The target was the carrier domain of the AMB antimetabolite synthetase AmbE from Pseudomonas aeruginosa.

Target sequence: AEDSVELRRVLKVLSRVLGRPLAADQGFASAGGHSLLGVQAIAELRRLTGRQLSLGLLQGDPDAREVVRRCHAAD

Starting nanobody, numbered sequentially: QVQLVESGGGSAQPGGSLRLSCAVSGSGFNYIAIGWFRQAPGKQRELVARIYVLFGGINYADSVKGRFTISRDNGWNTVYLQSNSLKPEDSAVYYCNVETEHPTTGDEYDYWGQGTQVTVSS

The predicted pose of the binder on its target:
């Protein structure tokens, strides 16, 4: 599995919001990420990327790799 | 600590070009975004252009879109602003800005250069 700067930074944001480490193949919701934490994570990612990430970014229980792909596709 | 050294300012005729450079150095922080702001006398400092380290997002002020281009070297040691089709309204002090985040605490810090004057004759 690749371990890019993008993946590490997304994992860091998601883990901080969750209050515990998130594995790269672990889904955000599956790790305890409910909707309020999801909004918080999206706000932080918007700040870090300058991209207009949708509020549905974390829909469907994505892992961090899928979140990276979604960030690339945004805007 | 992050240090910023600006260069490339000066005088231009309308329709002319200038290339601003910002040498960025420092360690112990994650860079979030690096860019340029400007302030004309009696006006508030405004964003000109900003490039984000993560995913490469670029924001331009509407007033400079299509005329100014922000870029950087591969190592993020230098950020450039190529300013074409200059207008008298572009006259201002241009400041380099780096937004950082401490890698452990998440504390955010902004760093600013000394500013470089751009003057476009009327």
């Amino acid at each position: 599995a690749e371990d890019s700067v993008e993946l590490r930074r997304v994992l860091k944001v998601l883990s901080r919001v969750l209050g515990r480490p998130l594995a790269a193949d672990q889904g955000f919701a599956s790790a305890g990420g409910h909707s309020l934490l999801g909004v918080q994570a999206i706000a932080e990612l918007r700040r870090l990327t300058g991209r207009q990430l949708s509020l549905g970014l974390l829909q469907g229980d994505p892992d961090a790799r899928e979140v990276v792909r979604r960030c690339h596709a945004a805007d | 600590q992050v240090q910023l050294v600006e260069s490339g300012g000066g005088s231009a005729q309308p329709g002319g070009s200038l290339r601003l450079s910002c040498a960025v150095s420092g360690s112990g922080f994650n860079y979030i975004a690096i860019g340029w702001f400007r302030q004309a006398p009696g006006k508030q400092r405004e964003l000109v252009a900003r490039i984000y380290v993560l995913f490469g997002g670029i924001n331009y002020a509407d007033s400079v879109k299509g005329r100014f281009t922000i870029s950087r070297d591969n190592g993020w040691n230098t950020v450039y602003l190529q300013s074409n089709s200059l207008k008298p309204e572009d006259s201002a002090v241009y400041y380099c800005n780096v937004e950082t985040e401490h890698p452990t605490t998440g504390d955010e810090y902004d760093y600013w250069g000394q500013g470089t004057q751009v003057t476009v004759s009327s």

All structures and binding effects described here were computed, not measured.

The first mutant combined Y52L, L54P and E101H. In the binder's CDR2, Y52 had rested on target L48, T49 and G50, and L54 on target E6, R9 and T49. E101 in CDR3 had formed salt bridges with target R9 and R47. The predicted grip on the target loosened greatly, and the starting design remained the template. No reliable pose emerged. Lost packing, a proline-constrained loop or the missing charge could each have contributed.

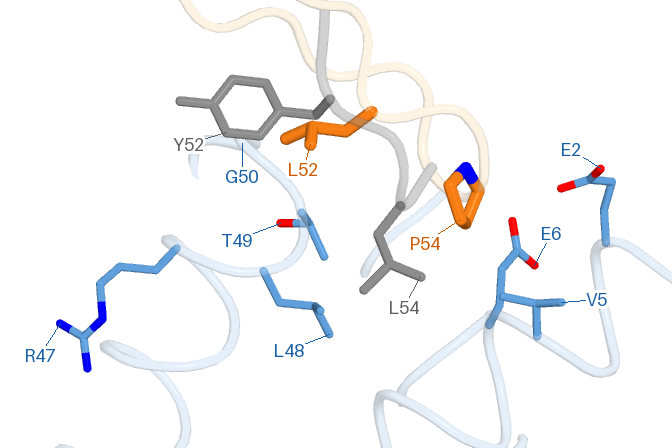
L54P and Y52L near target E6, L48, T49 and G50, with old side chains gray, new ones orange and target residues blue. These views use one predicted model apiece and draw its polar contacts as dashes; the description keeps to bonds found in a majority of the models.

The next mutant carried L54R, N59H and E108N. Binder L54 had lain against target E6, R9 and T49, N59 had grazed target G50, and E108 had paired with target R47. These edits were predicted to leave the binder binding less tightly, and were dropped. The pose was uncertain, but adding an arginine near target R9 while removing an acid may have suited this basic surface poorly.

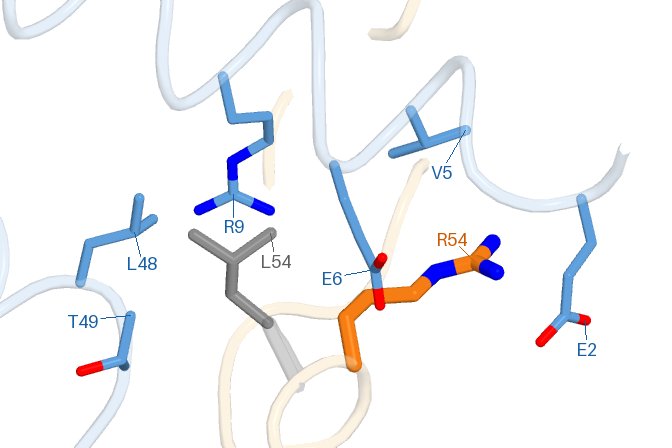
L54R near target E6, R9 and T49.

F29D replaced a CDR1 phenylalanine that had no steady target contact. Carrying it, the binder was improved in predicted binding and became the template. D29 only brushed target R9, while the binder gained a backbone hydrogen bond from Y31 to R9 and lost one from P103 to target K12. An acid plausibly suited the nearby positive charges better than an unengaged ring.

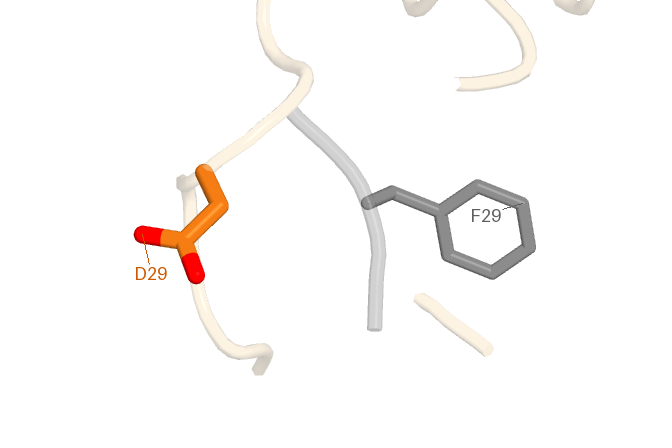
F29D, with the old binder laid onto the new pose and no target residue close enough to draw.

N30S and F55Q came next. Binder N30 had just reached target R9. F55 had packed against target E6, T49, R51, V68, C71 and H72, with a backbone hydrogen bond to R51. There was reason to expect much weaker binding, so the template stayed. No dependable pose was found. A polar amide may have fitted badly in the partly nonpolar site around F55, though N30S was not tested separately.

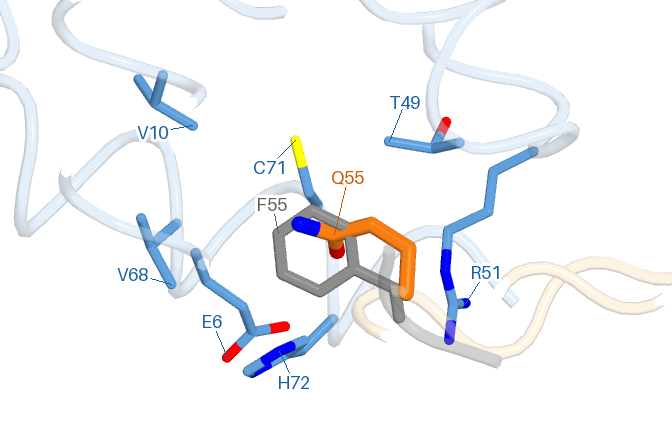
F55Q near target T49, R51, V68, C71 and H72.

G57S and P103E were examined together. Binder G57 had skimmed target T49, and P103 had no lasting contact. Predicted binding was enhanced, and both edits entered the template. S57 hydrogen-bonded to target R51, while E103 made a salt bridge with target K12 and a backbone hydrogen bond to target R16. Each gave a basic residue a polar partner, so either could have helped.

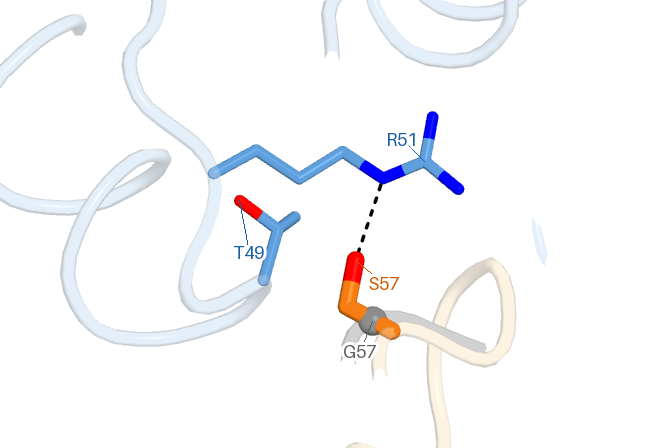
G57S near target T49 and R51.

G28I was paired with F55G. Binder G28 had made no steady contact, whereas F55 had occupied the site lined by target E6, T49, V68, C71 and H72. The modelled grip tightened, and this mutant became the template. I28 packed on target V5, and G55 formed backbone hydrogen bonds with target E6, R51 and H72. Binder L54 now also reached target V10 and C71, and N30 gained a backbone bond to target R9, although S57 lost its bond to R51. Removing the ring may have let CDR2 settle closer, with leucine taking over some packing, but I28 could also have contributed.

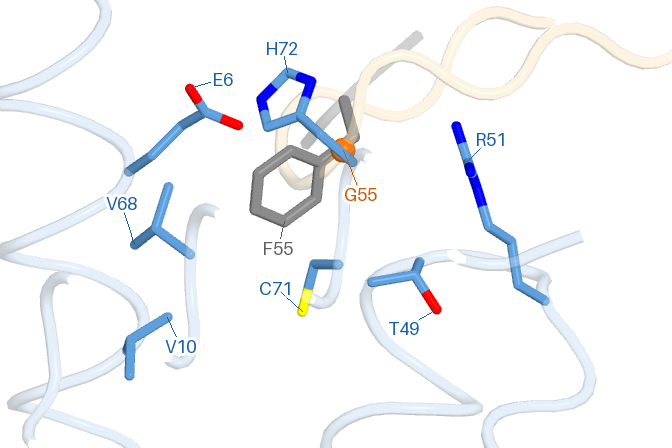
F55G near target E6, V10, R51, C71 and H72.

T104G, G106I and D107L altered CDR3. T104 and G106 had lightly touched target R16, G106 had also grazed target R47, and D107 had no regular partner. The mutant was predicted to bind less tightly, and it was set aside. None of the new residues held a target contact. The contacts explained little, though altered loop shape or the loss of an acid might have mattered.

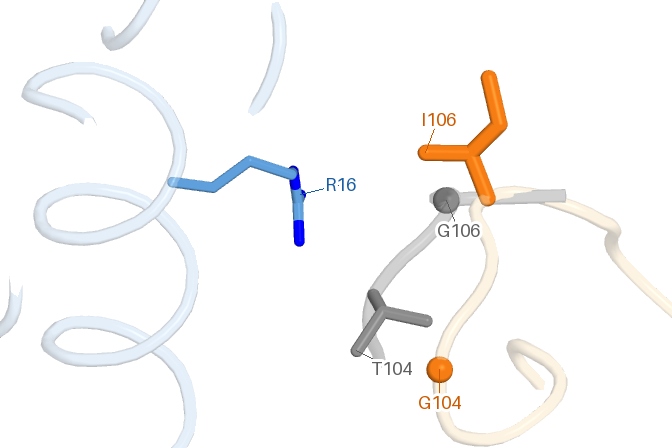
G106I and T104G near target R16.

Another mutant combined G55R, H102V and G106L. Binder G55 had made backbone bonds with target E6, R51 and H72, while H102 and G106 had been marginal neighbours of target R16. With these edits, the binder was severely impaired in predicted binding relative to the template, which was kept. No convincing pose remained. Arginine could have crowded the site and repelled target R51, but the CDR3 edits were also suspects.

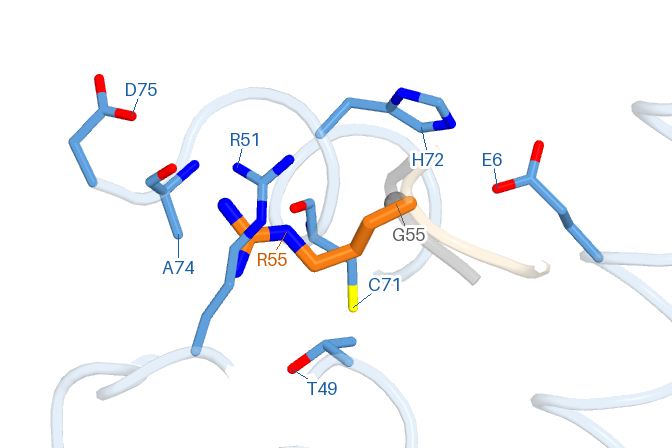
G55R near target E6, R51 and H72, with the variant laid onto the earlier design's pose.

Y31M was tried with G106I. Binder Y31 had made a backbone hydrogen bond with target R9, and G106 had brushed target R16 and R47. Binding was expected to be weaker, and the pair was not kept. M31 preserved the backbone bond, while I106 had no steady contact. A branched side chain may have restricted a turn that glycine allowed.

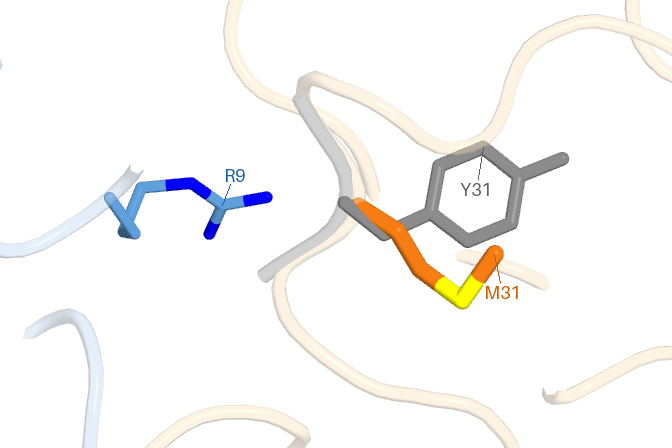
Y31M near target R9.

Y31M was then examined alone, again replacing the tyrosine with the backbone bond to target R9. Computed binding was essentially unaffected, and the template did not change. M31 only grazed R9. The ring therefore seemed dispensable, which pointed to G106I as the likely cause of the previous loss.

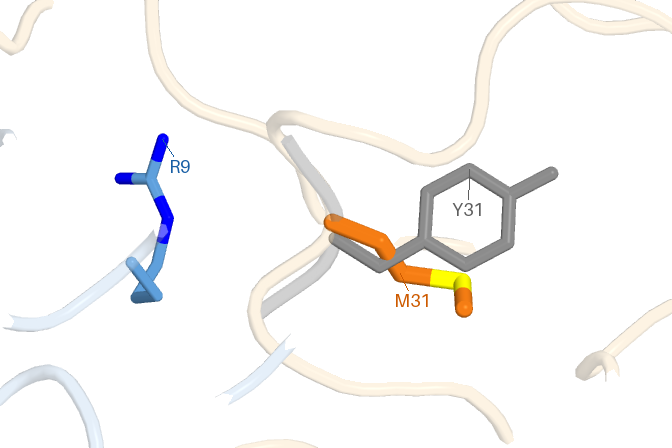
Y31M on its own, beside target R9.

Y31L and G55D changed two binder residues engaged through backbone bonds, Y31 with target R9 and G55 with target E6, R51 and H72. The predicted grip loosened sharply, and both edits were discarded. The pose could not be established. Since position 31 had tolerated methionine, aspartate was the likelier culprit, perhaps because it put negative charge beside target E6.

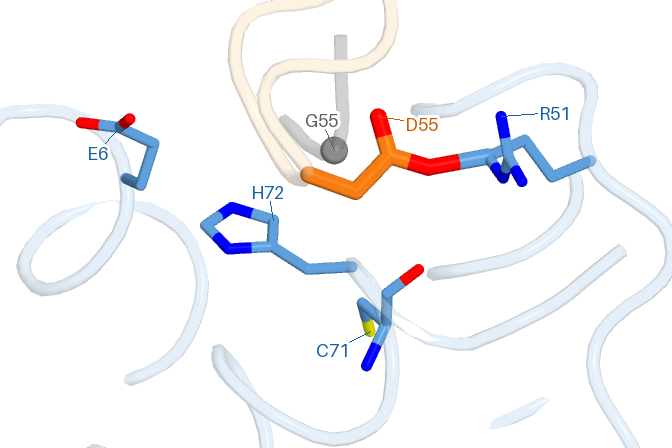
G55D near target E6, R51, C71 and H72.

D29F was combined with G55R. In the template, D29 had a salt bridge with target R8 and a backbone bond to target R9, and G55 had its bonds to target E6, R51 and H72. The edits were expected to leave the binder binding far less tightly, so neither was retained. There was no trustworthy pose. Both were plausible liabilities, one reversing an earlier gain and the other placing a long, charged side chain in a snug site.

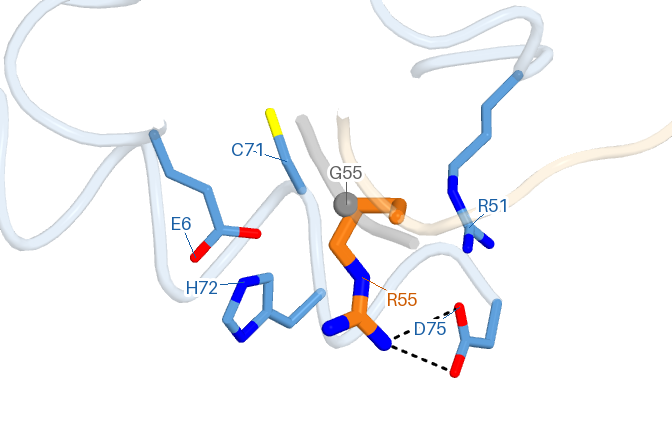
G55R near target E6, R51, H72 and D75.

Y31M returned with A33N and E99R. Binder Y31 had its backbone bond to target R9, while A33 and E99 had no steady contacts. Carrying all three edits, the binder improved in predicted binding and became the template. M31 barely reached R9, and neither N33 nor R99 engaged the target. Binder N30 traded its backbone bond to R9 for a side-chain one, and I28 left target V5. As Y31M alone had been neutral, A33N or E99R may have acted indirectly, but the contacts did not explain the gain.

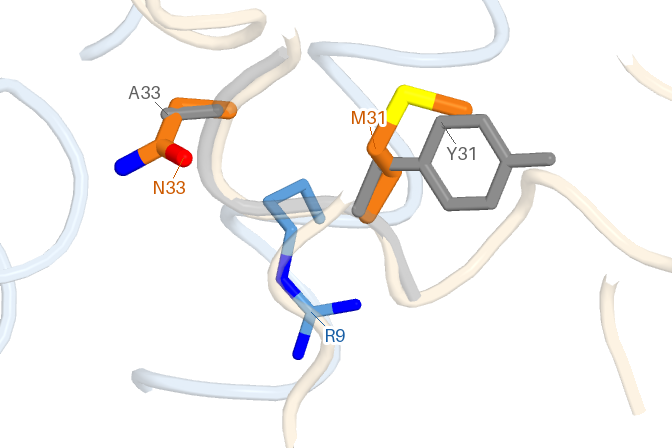
Y31M and A33N near target R9.

V53Y and E108V followed. Binder V53 had lightly touched target V5 and E6, and E108 had formed a salt bridge with target R47. There was reason to expect far weaker binding, and the template was retained. Y53 packed on V5, but V108 found no partner. Binder N30 lost hydrogen bonds to target R9 and K12, and L54 left target C71. New bonds from binder M31 and S57 apparently could not offset the missing salt bridge or any displacement by the larger ring.

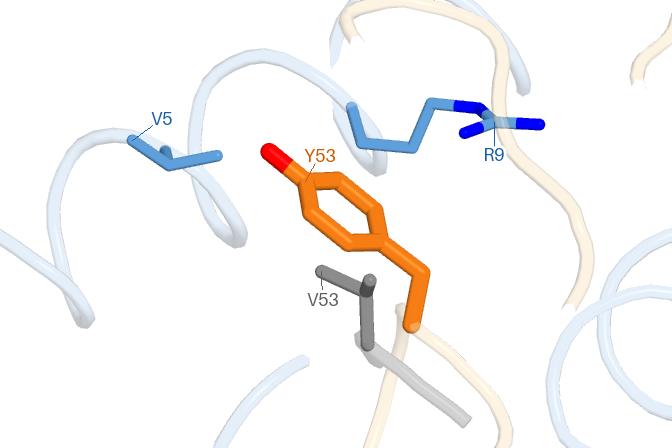
V53Y near target V5 and R9.

G55L was examined singly, at the glycine bonded to target E6, R51 and H72. It diminished predicted binding and was not adopted. L55 packed on target E6, T49, R51, C71 and H72, but kept only the backbone bond to R51. Binder L54 lost target V10 and C71, and N30 lost its bond to target R9, although M31 and S57 gained bonds. Even a nonpolar side chain seemed to cost the close approach that glycine permitted.

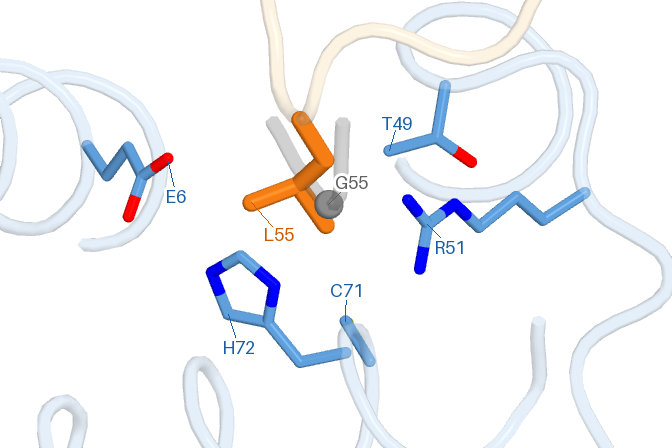
G55L near target E6, T49, R51, C71 and H72.

N30W, L54W and E108W made up a further mutant. Binder N30 had hydrogen-bonded to target R9 and K12, L54 had packed on target E6, V10, T49 and C71, and E108 had paired with target R47. The modelled grip loosened greatly, and the template stood. W30 lay on target V5, R8 and R9, W54 added target V68 and a hydrogen bond to E6, and W108 covered target R47 and L48. However, the pose shifted, breaking the bonds of binder D29 to R8 and G55 to E6. The extra bulk likely displaced polar interactions worth more than the new packing.

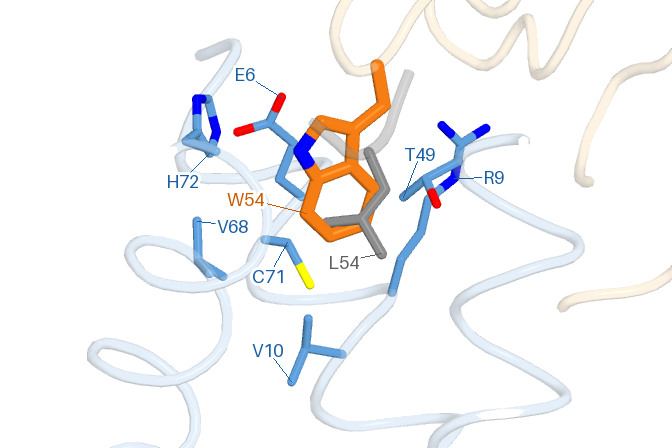
L54W near target E6, V10, T49, V68 and C71.

The best design was the template carrying G28I, F29D, Y31M, A33N, F55G, G57S, E99R and P103E. It was predicted to bind far better than the start, with a confidently modelled interface.

Final sequence: QVQLVESGGGSAQPGGSLRLSCAVSGSIDNMINIGWFRQAPGKQRELVARIYVLGGSINYADSVKGRFTISRDNGWNTVYLQSNSLKPEDSAVYYCNVRTEHETTGDEYDYWGQGTQVTVSS

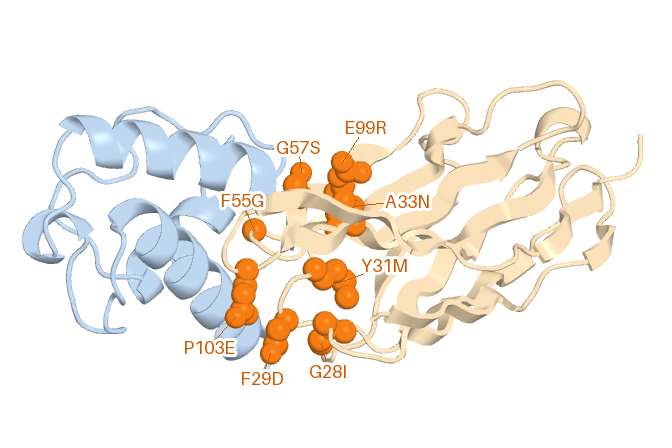
The final complex, with the target pale blue, the binder pale orange and side chains that differ from the start as orange spheres.

Overall, the predictions favored acidic and polar partners for the target's basic residues. Binder D29 paired with target R8, E101 with R9, R16 and R47, E103 with K12, and E108 with R47, while N30 hydrogen-bonded to R9 and K12. They also favored compact nonpolar packing, with binder I32 and Y52 on target L48 and L54 against V10, T49 and C71. Position 55 did best as glycine, its backbone meeting target E6, R51 and H72, with a small serine at 57 beside R51. Position 31 accepted tyrosine or methionine. The predictions argued against side chains at 55, especially charged ones, and against bulk at 106. Replacing L54 or the contacting acids also fared poorly, though apart from position 29 those changes were only tested in combination.